The target is a DUF910 domain-containing protein from Bacillales, or possibly one domain of it. Its binding site combines a loop with neighboring helices that carry both hydrophobic and acidic side chains.

Target sequence: MKTLFEVKQLLKQYGAFIYTRDLDADMQLMQMEMEELHRLGLIERGEFQQAMLVLKREQRAAKMGERAND

The starting design, an 88-residue minibinder: SKKEKKELAKEIIKAVAEAVAQIIAESGLGEDDDDLPDYENMSFNDLIKYIMKLARKARKKNQPETYDQLIQLAAFLIAIQKKLEEEQ

Nothing here was measured in a lab: structures and outcomes alike are computational predictions. Each variant was built on the working design, meaning the best so far, and compared with it. At the outset, the binder's second and third helices lay against the target's loop, Gly15 to Thr20, and the helical surface around its Leu29, Met32 and Glu33.

The first variant paired M52L with I78V. The binder's Met52, in helix 2, rested against target Leu29, Met32 and Glu33, while its Ile78, in helix 3, touched target Ala25, Gln28 and Leu29. The pair was predicted to impair binding. Valine kept the same neighbors, but leucine no longer reached Glu33, and binder Gln72 lost a hydrogen bond to the target loop. Methionine's longer, more flexible chain may have fitted better, though the two mutations cannot be separated here.

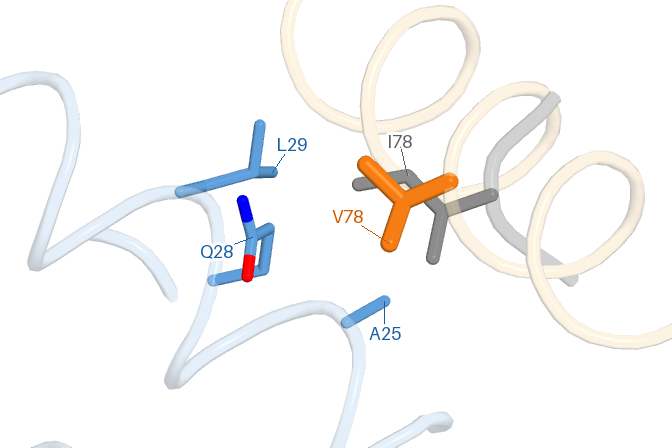
I78V beside target Ala25, Gln28 and Leu29, with the old side chain in gray, the new one in orange and target residues in blue. The close-ups each come from a single predicted structure, whose polar contacts are dashed; the description keeps to bonds found in a majority of the models.

Next came Q72S and K82Y, both in helix 3. Binder Gln72 hydrogen-bonded to the backbone of target Tyr19 and touched Thr20, and binder Lys82 formed a salt bridge with target Asp24. The computed effect on affinity was detrimental. Serine made no lasting contact, and tyrosine leaned on target Lys63 instead. Giving up both polar links probably cost more than that packing returned.

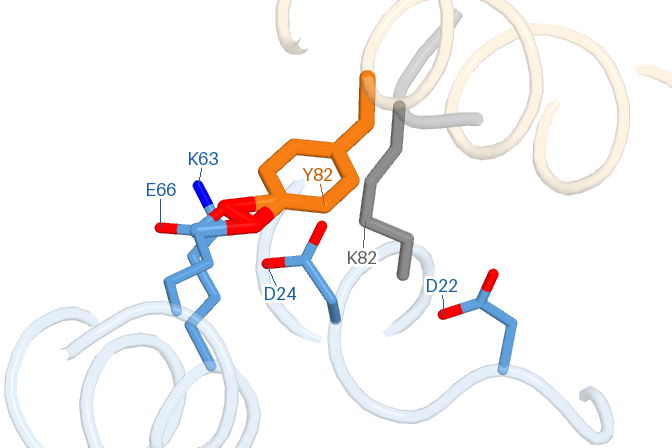
K82Y with target Asp22, Asp24, Lys63 and Glu66.

M52Q changed only the methionine lying across target Leu29, Met32 and Glu33. For this variant, predicted affinity declined. Glutamine still touched Leu29 and Met32 but not Glu33. It is close to methionine in size, so a likely explanation is that its polar amide was a poor partner for those hydrophobic side chains.

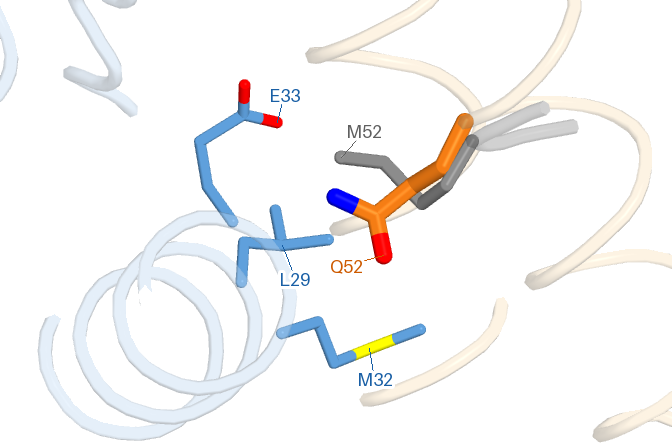
M52Q with target Leu29, Met32 and Glu33.

R56Y and Y67H were tried together. Arg56, in binder helix 2, formed a salt bridge with target Glu33 and touched Glu36, while Tyr67, in binder helix 3, lay against target Phe17. With these mutations made, the working design was expected to remain the better binder by far. Histidine stayed against Phe17, but the new tyrosine found no steady partner. Removing a positive charge from beside the target's glutamates is a plausible cause.

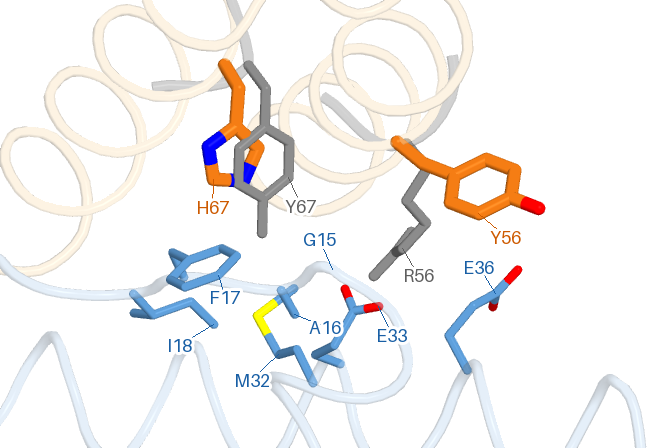
R56Y and Y67H with target residues including Phe17, Glu33 and Glu36.

Q81N shortened a glutamine in binder helix 3 that had no consistent contact with the target. Versus the working design, the variant was predicted to be about as good a binder, and it was not kept. Asparagine did not engage the target either, which presumably left little to gain or lose.

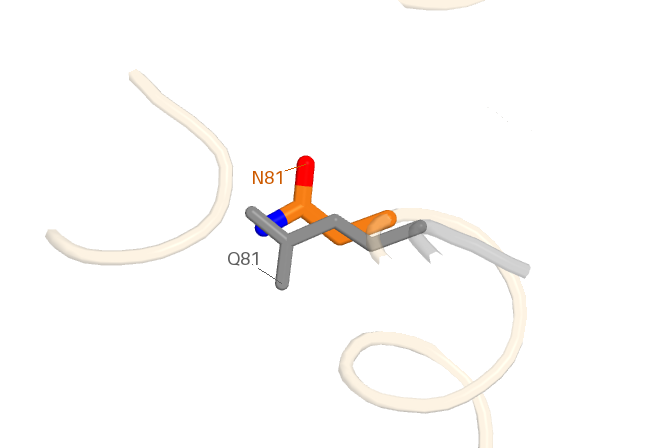
Q81N, with no target residue near enough to draw.

I78V returned, now with A79G. Binder Ile78 sat against target Ala25, Gln28 and Leu29, and its neighbor Ala79 only grazed target Asp22. Introduced into the working design, the pair produced essentially no net change in modelled binding and was set aside. Both replacements kept those contacts, although binder Arg59 lost its salt bridge to target Glu33. Valine thus seemed tolerable, which points toward M52L as the trouble in the first variant.

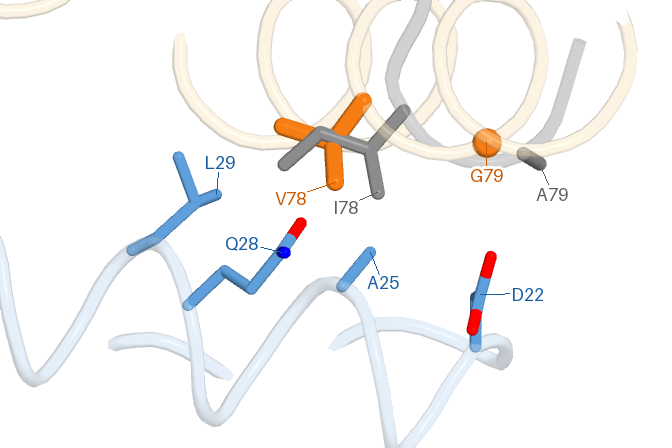
I78V and A79G with target Asp22, Ala25, Gln28 and Leu29.

M52Y and R56K altered successive turns of binder helix 2, where methionine covered target Leu29, Met32 and Glu33, and arginine met Glu33 and Glu36. The combination was predicted to impair binding severely. No reliable bound arrangement emerged, so there were no contacts to interpret. A rigid ring may have crowded the target helix, and lysine, though still positive, cannot reproduce arginine's hydrogen-bonding geometry.

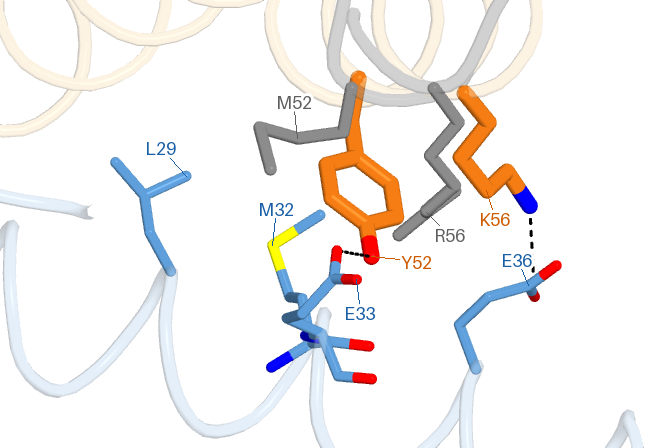
M52Y and R56K with target Leu29, Met32, Glu33 and Glu36.

M52N and Q72I changed that same methionine along with the glutamine that bonded to the backbone of target Tyr19. The expected effect on affinity was strongly detrimental, and the binder could not be placed with confidence. Possibly the chemistry was mismatched at both spots: a short polar group faced hydrophobic residues, while a hydrocarbon side chain could not hydrogen-bond to the loop.

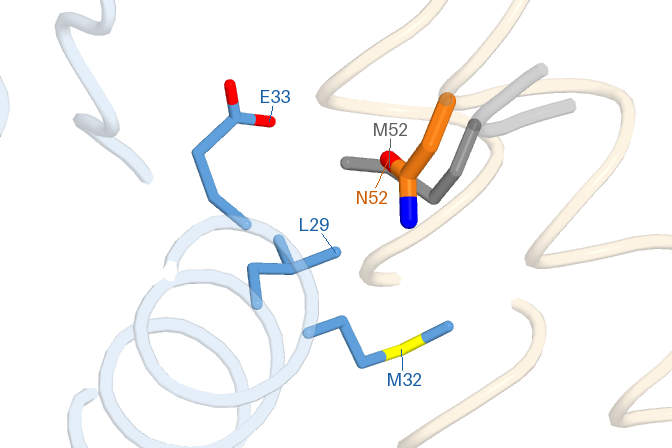
M52N with target Leu29, Met32 and Glu33.

I71Y and Q72N changed adjacent residues in binder helix 3, where isoleucine touched target Ile18 and glutamine reached target Tyr19 and Thr20. For this variant, computed affinity fell sharply. The binder's position was again too uncertain for contacts to explain the result. Asparagine may have been too short to reach the loop backbone, particularly with a bulkier residue next door.

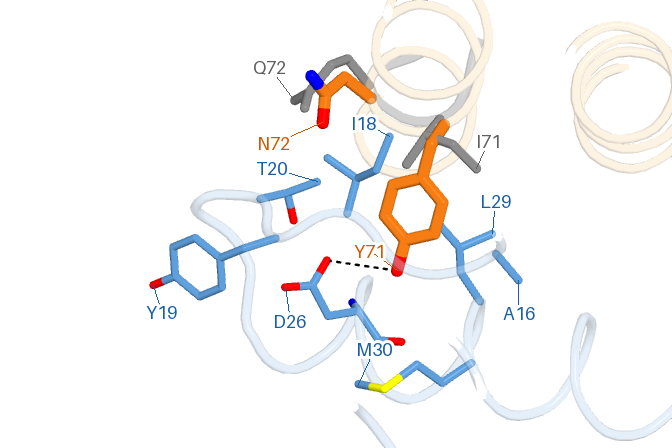
I71Y and Q72N with target residues including Ile18, Tyr19, Thr20 and Leu29.

Another variant combined R59G with Y67H. Arg59, in binder helix 2, touched target Gly15 and formed a salt bridge with Glu33, while binder Tyr67 rested on target Phe17. With both mutations in place, the variant was predicted to outperform the working design, and it took over that role.

Glycine only brushed the loop, but histidine kept the Phe17 packing and hydrogen-bonded to the backbone of target Gly15 and Phe17. Binder Lys60 and Met52 picked up target Tyr14 and Ile18, respectively, while binder Arg56 left Glu36 and binder Gln72 lost its Tyr19 bond. Histidine had made no such backbone bonds in the R56Y variant, which retained Arg59, so removing that long side chain may have let the loop settle against it.

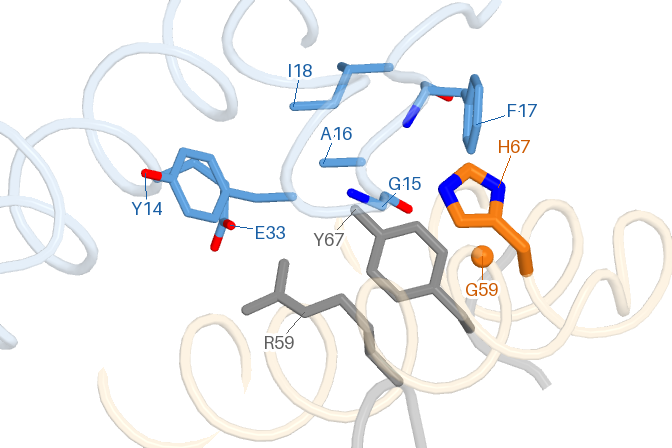
R59G and Y67H with target Tyr14 through Ile18 and Glu33.

On this new background, I78F put an aromatic ring where isoleucine had touched target Ala25, Gln28 and Leu29. Versus the working design, it was the weaker binder in the prediction. Phenylalanine met target Asp24, Ala25 and Gln28 but missed Leu29. Binder His67 gained target Ala16, and binder Gln72 slipped off target Thr20. The ring was probably too bulky to sit where isoleucine had.

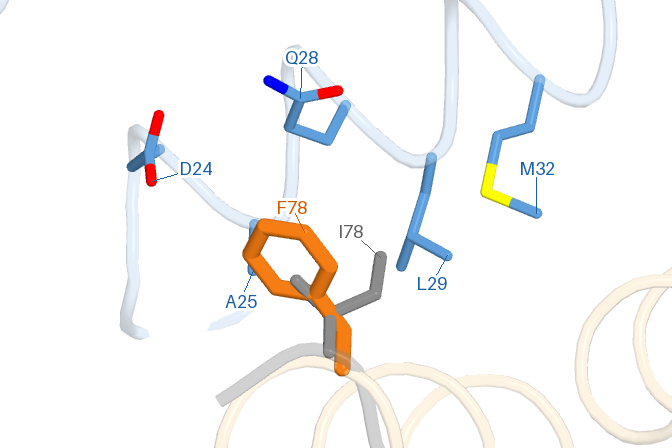
I78F with target Asp24, Ala25, Gln28, Leu29 and Met32.

A17Q replaced an alanine in binder helix 1 that made no sustained contact with the target. Introduced into the working design, it produced no appreciable change in computed binding and was not carried forward. Glutamine also stayed out of the interface, the likely reason it mattered so little.

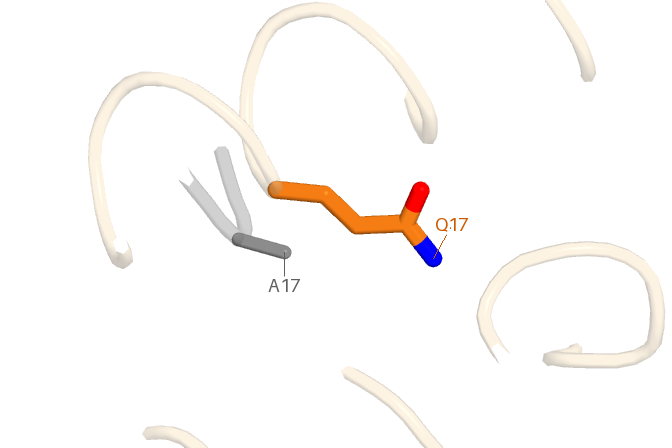
A17Q, with no target residue close enough to show.

I71Y was then tried alone, replacing the isoleucine that touched target Ile18. It was predicted to improve binding and joined the working design. Tyrosine spread across target Ala16, Ile18 and Leu29 and hydrogen-bonded to Glu33. Binder Gln72 gained a bond to the backbone of target Thr20, binder Met52 traded target Ile18 for Met32, and binder Ala74 eased away from Leu29.

The ring plausibly bridged hydrophobic parts of the loop and helix while its hydroxyl found an acidic partner. Its earlier showing may therefore have reflected the accompanying Q72N, or the older background with Arg59 and Tyr67.

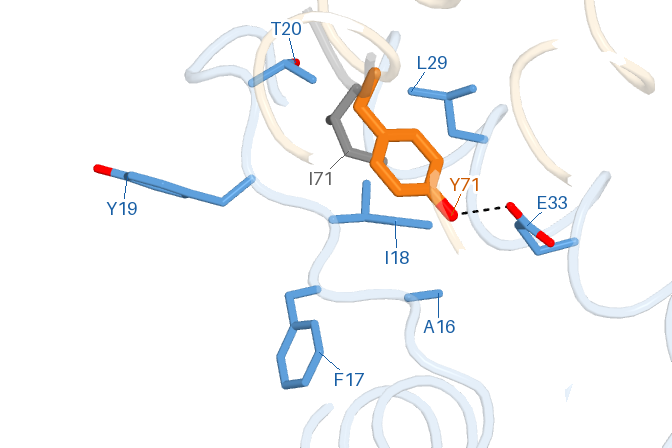
I71Y with target residues including Ala16, Ile18, Leu29 and Glu33.

A75I and I78L followed in helix 3. Binder Ala75 sat against target Thr20, and binder Ile78 now touched target Gln28 and Leu29. The modelled effect on affinity was heavily detrimental. The new isoleucine met target Ala25, Asp26 and Leu29, while leucine touched Ala25 and Gln28. Binder Tyr71 switched its hydrogen bond from target Glu33 to Asp26, and binder Gln72 lost its Thr20 bond. Extra bulk at position 75 may have pushed the helix out of alignment, though leucine could have contributed.

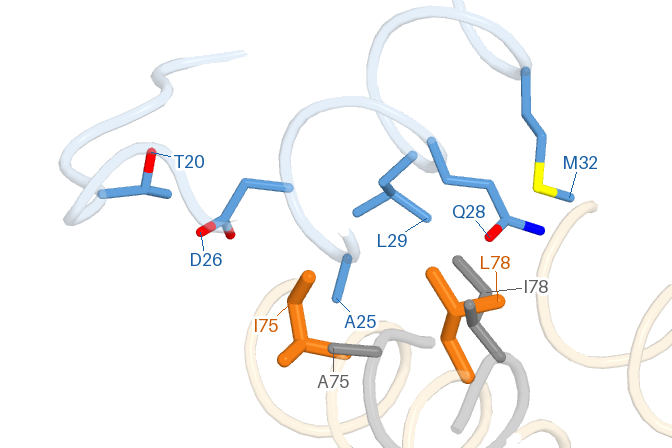
A75I and I78L with target Thr20, Ala25, Asp26, Gln28, Leu29 and Met32.

K3A and G59R removed a helix 1 lysine with no regular target partner and restored arginine where glycine skimmed target Gly15 and Phe17. For this variant, predicted affinity dropped steeply. Alanine remained off the interface, and arginine pressed on Gly15. Binder Tyr71 lost target Leu29, although binder Lys49 gained target Met32. Crowding of the loop by arginine seemed the likelier cause.

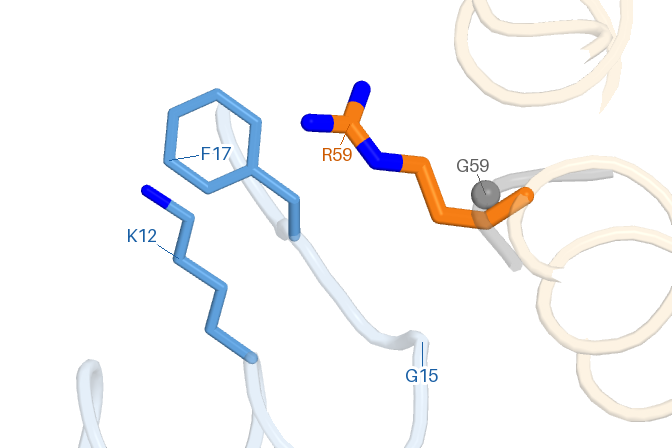
G59R with target Lys12, Gly15 and Phe17.

G59R was also paired with N45S, changing the same loop-facing glycine and a helix 2 asparagine that lightly touched target Met32. With these mutations made, the working design was expected to stay much the stronger binder. Serine had no stable contact, while arginine touched target Gly15 and recovered its Glu33 salt bridge. Among other shifts, binder His67 lost its bond to target Phe17, and binder Lys60 and Arg56 lost target Tyr14 and Leu37, respectively. Neither variant isolated G59R, but together they suggest that room for the loop mattered more than this salt bridge.

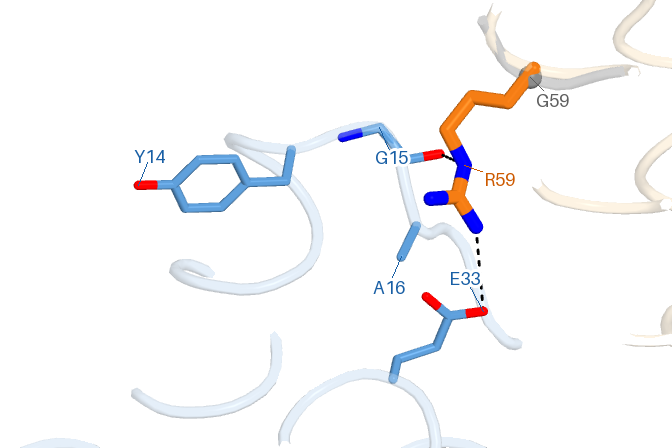
G59R with target Tyr14, Gly15, Ala16 and Glu33, the old binder superimposed on the new pose.

A74Y and I78T enlarged a helix 3 alanine that just reached target Leu29 and put a polar residue in place of the isoleucine against target Gln28 and Leu29. Versus the working design, this variant was predicted to be a far weaker binder. It yielded no trustworthy complex to inspect. Tyrosine may have lacked room, and threonine would offer Leu29 less hydrophobic surface.

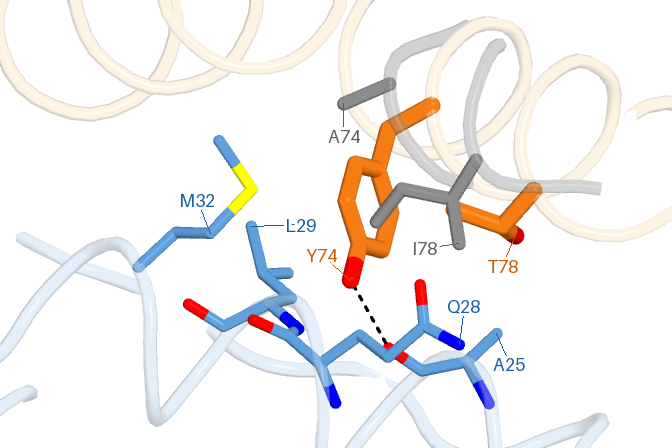
A74Y and I78T with target Ala25, Gln28, Leu29 and Met32.

The best design overall carried R59G, Y67H and I71Y. It was predicted to bind better than the starting design, and its interface was modelled with confidence.

Final sequence: SKKEKKELAKEIIKAVAEAVAQIIAESGLGEDDDDLPDYENMSFNDLIKYIMKLARKAGKKNQPETHDQLYQLAAFLIAIQKKLEEEQ

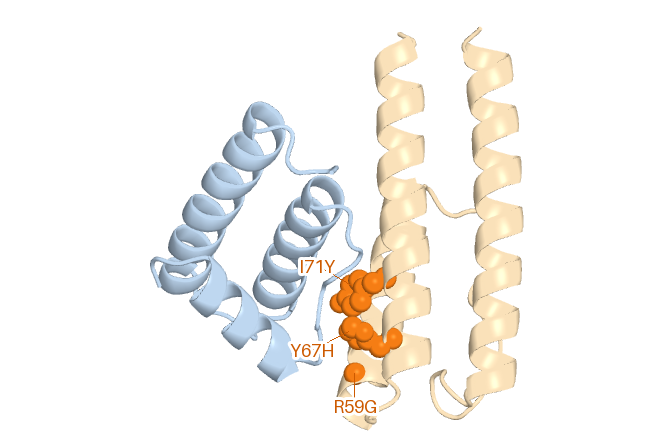
The whole final complex, with the target in pale blue, the binder in pale orange and side chains that differ from the start as orange spheres.

Against this target, the predictions favor a binder that hydrogen-bonds to the loop backbone while covering the hydrophobic helix face beside it. At the loop, that means histidine at binder position 67 together with glycine at 59, plus glutamine at 72 and a small residue at 75 against target Thr20. Tyrosine at 71, the only gain traced to a single mutation, links the loop to target Leu29 and Glu33. Binder Ile48, Met52 and Ile78 supply nonpolar cover for target Leu29 and Met32, and binder Lys60 rests on target Tyr14. Positive charges at binder positions 56 and 82 pair with target Glu33 and Asp24.

The predictions argue against a polar residue at binder position 52 or an aromatic ring at 78. With less certainty, because the mutations came in pairs, they also discourage bulk at 59, 74 and 75, and replacing the binder's Met52, Arg56, Gln72 or Lys82. Changes away from the interface, as at binder positions 17 and 81, are expected to do little.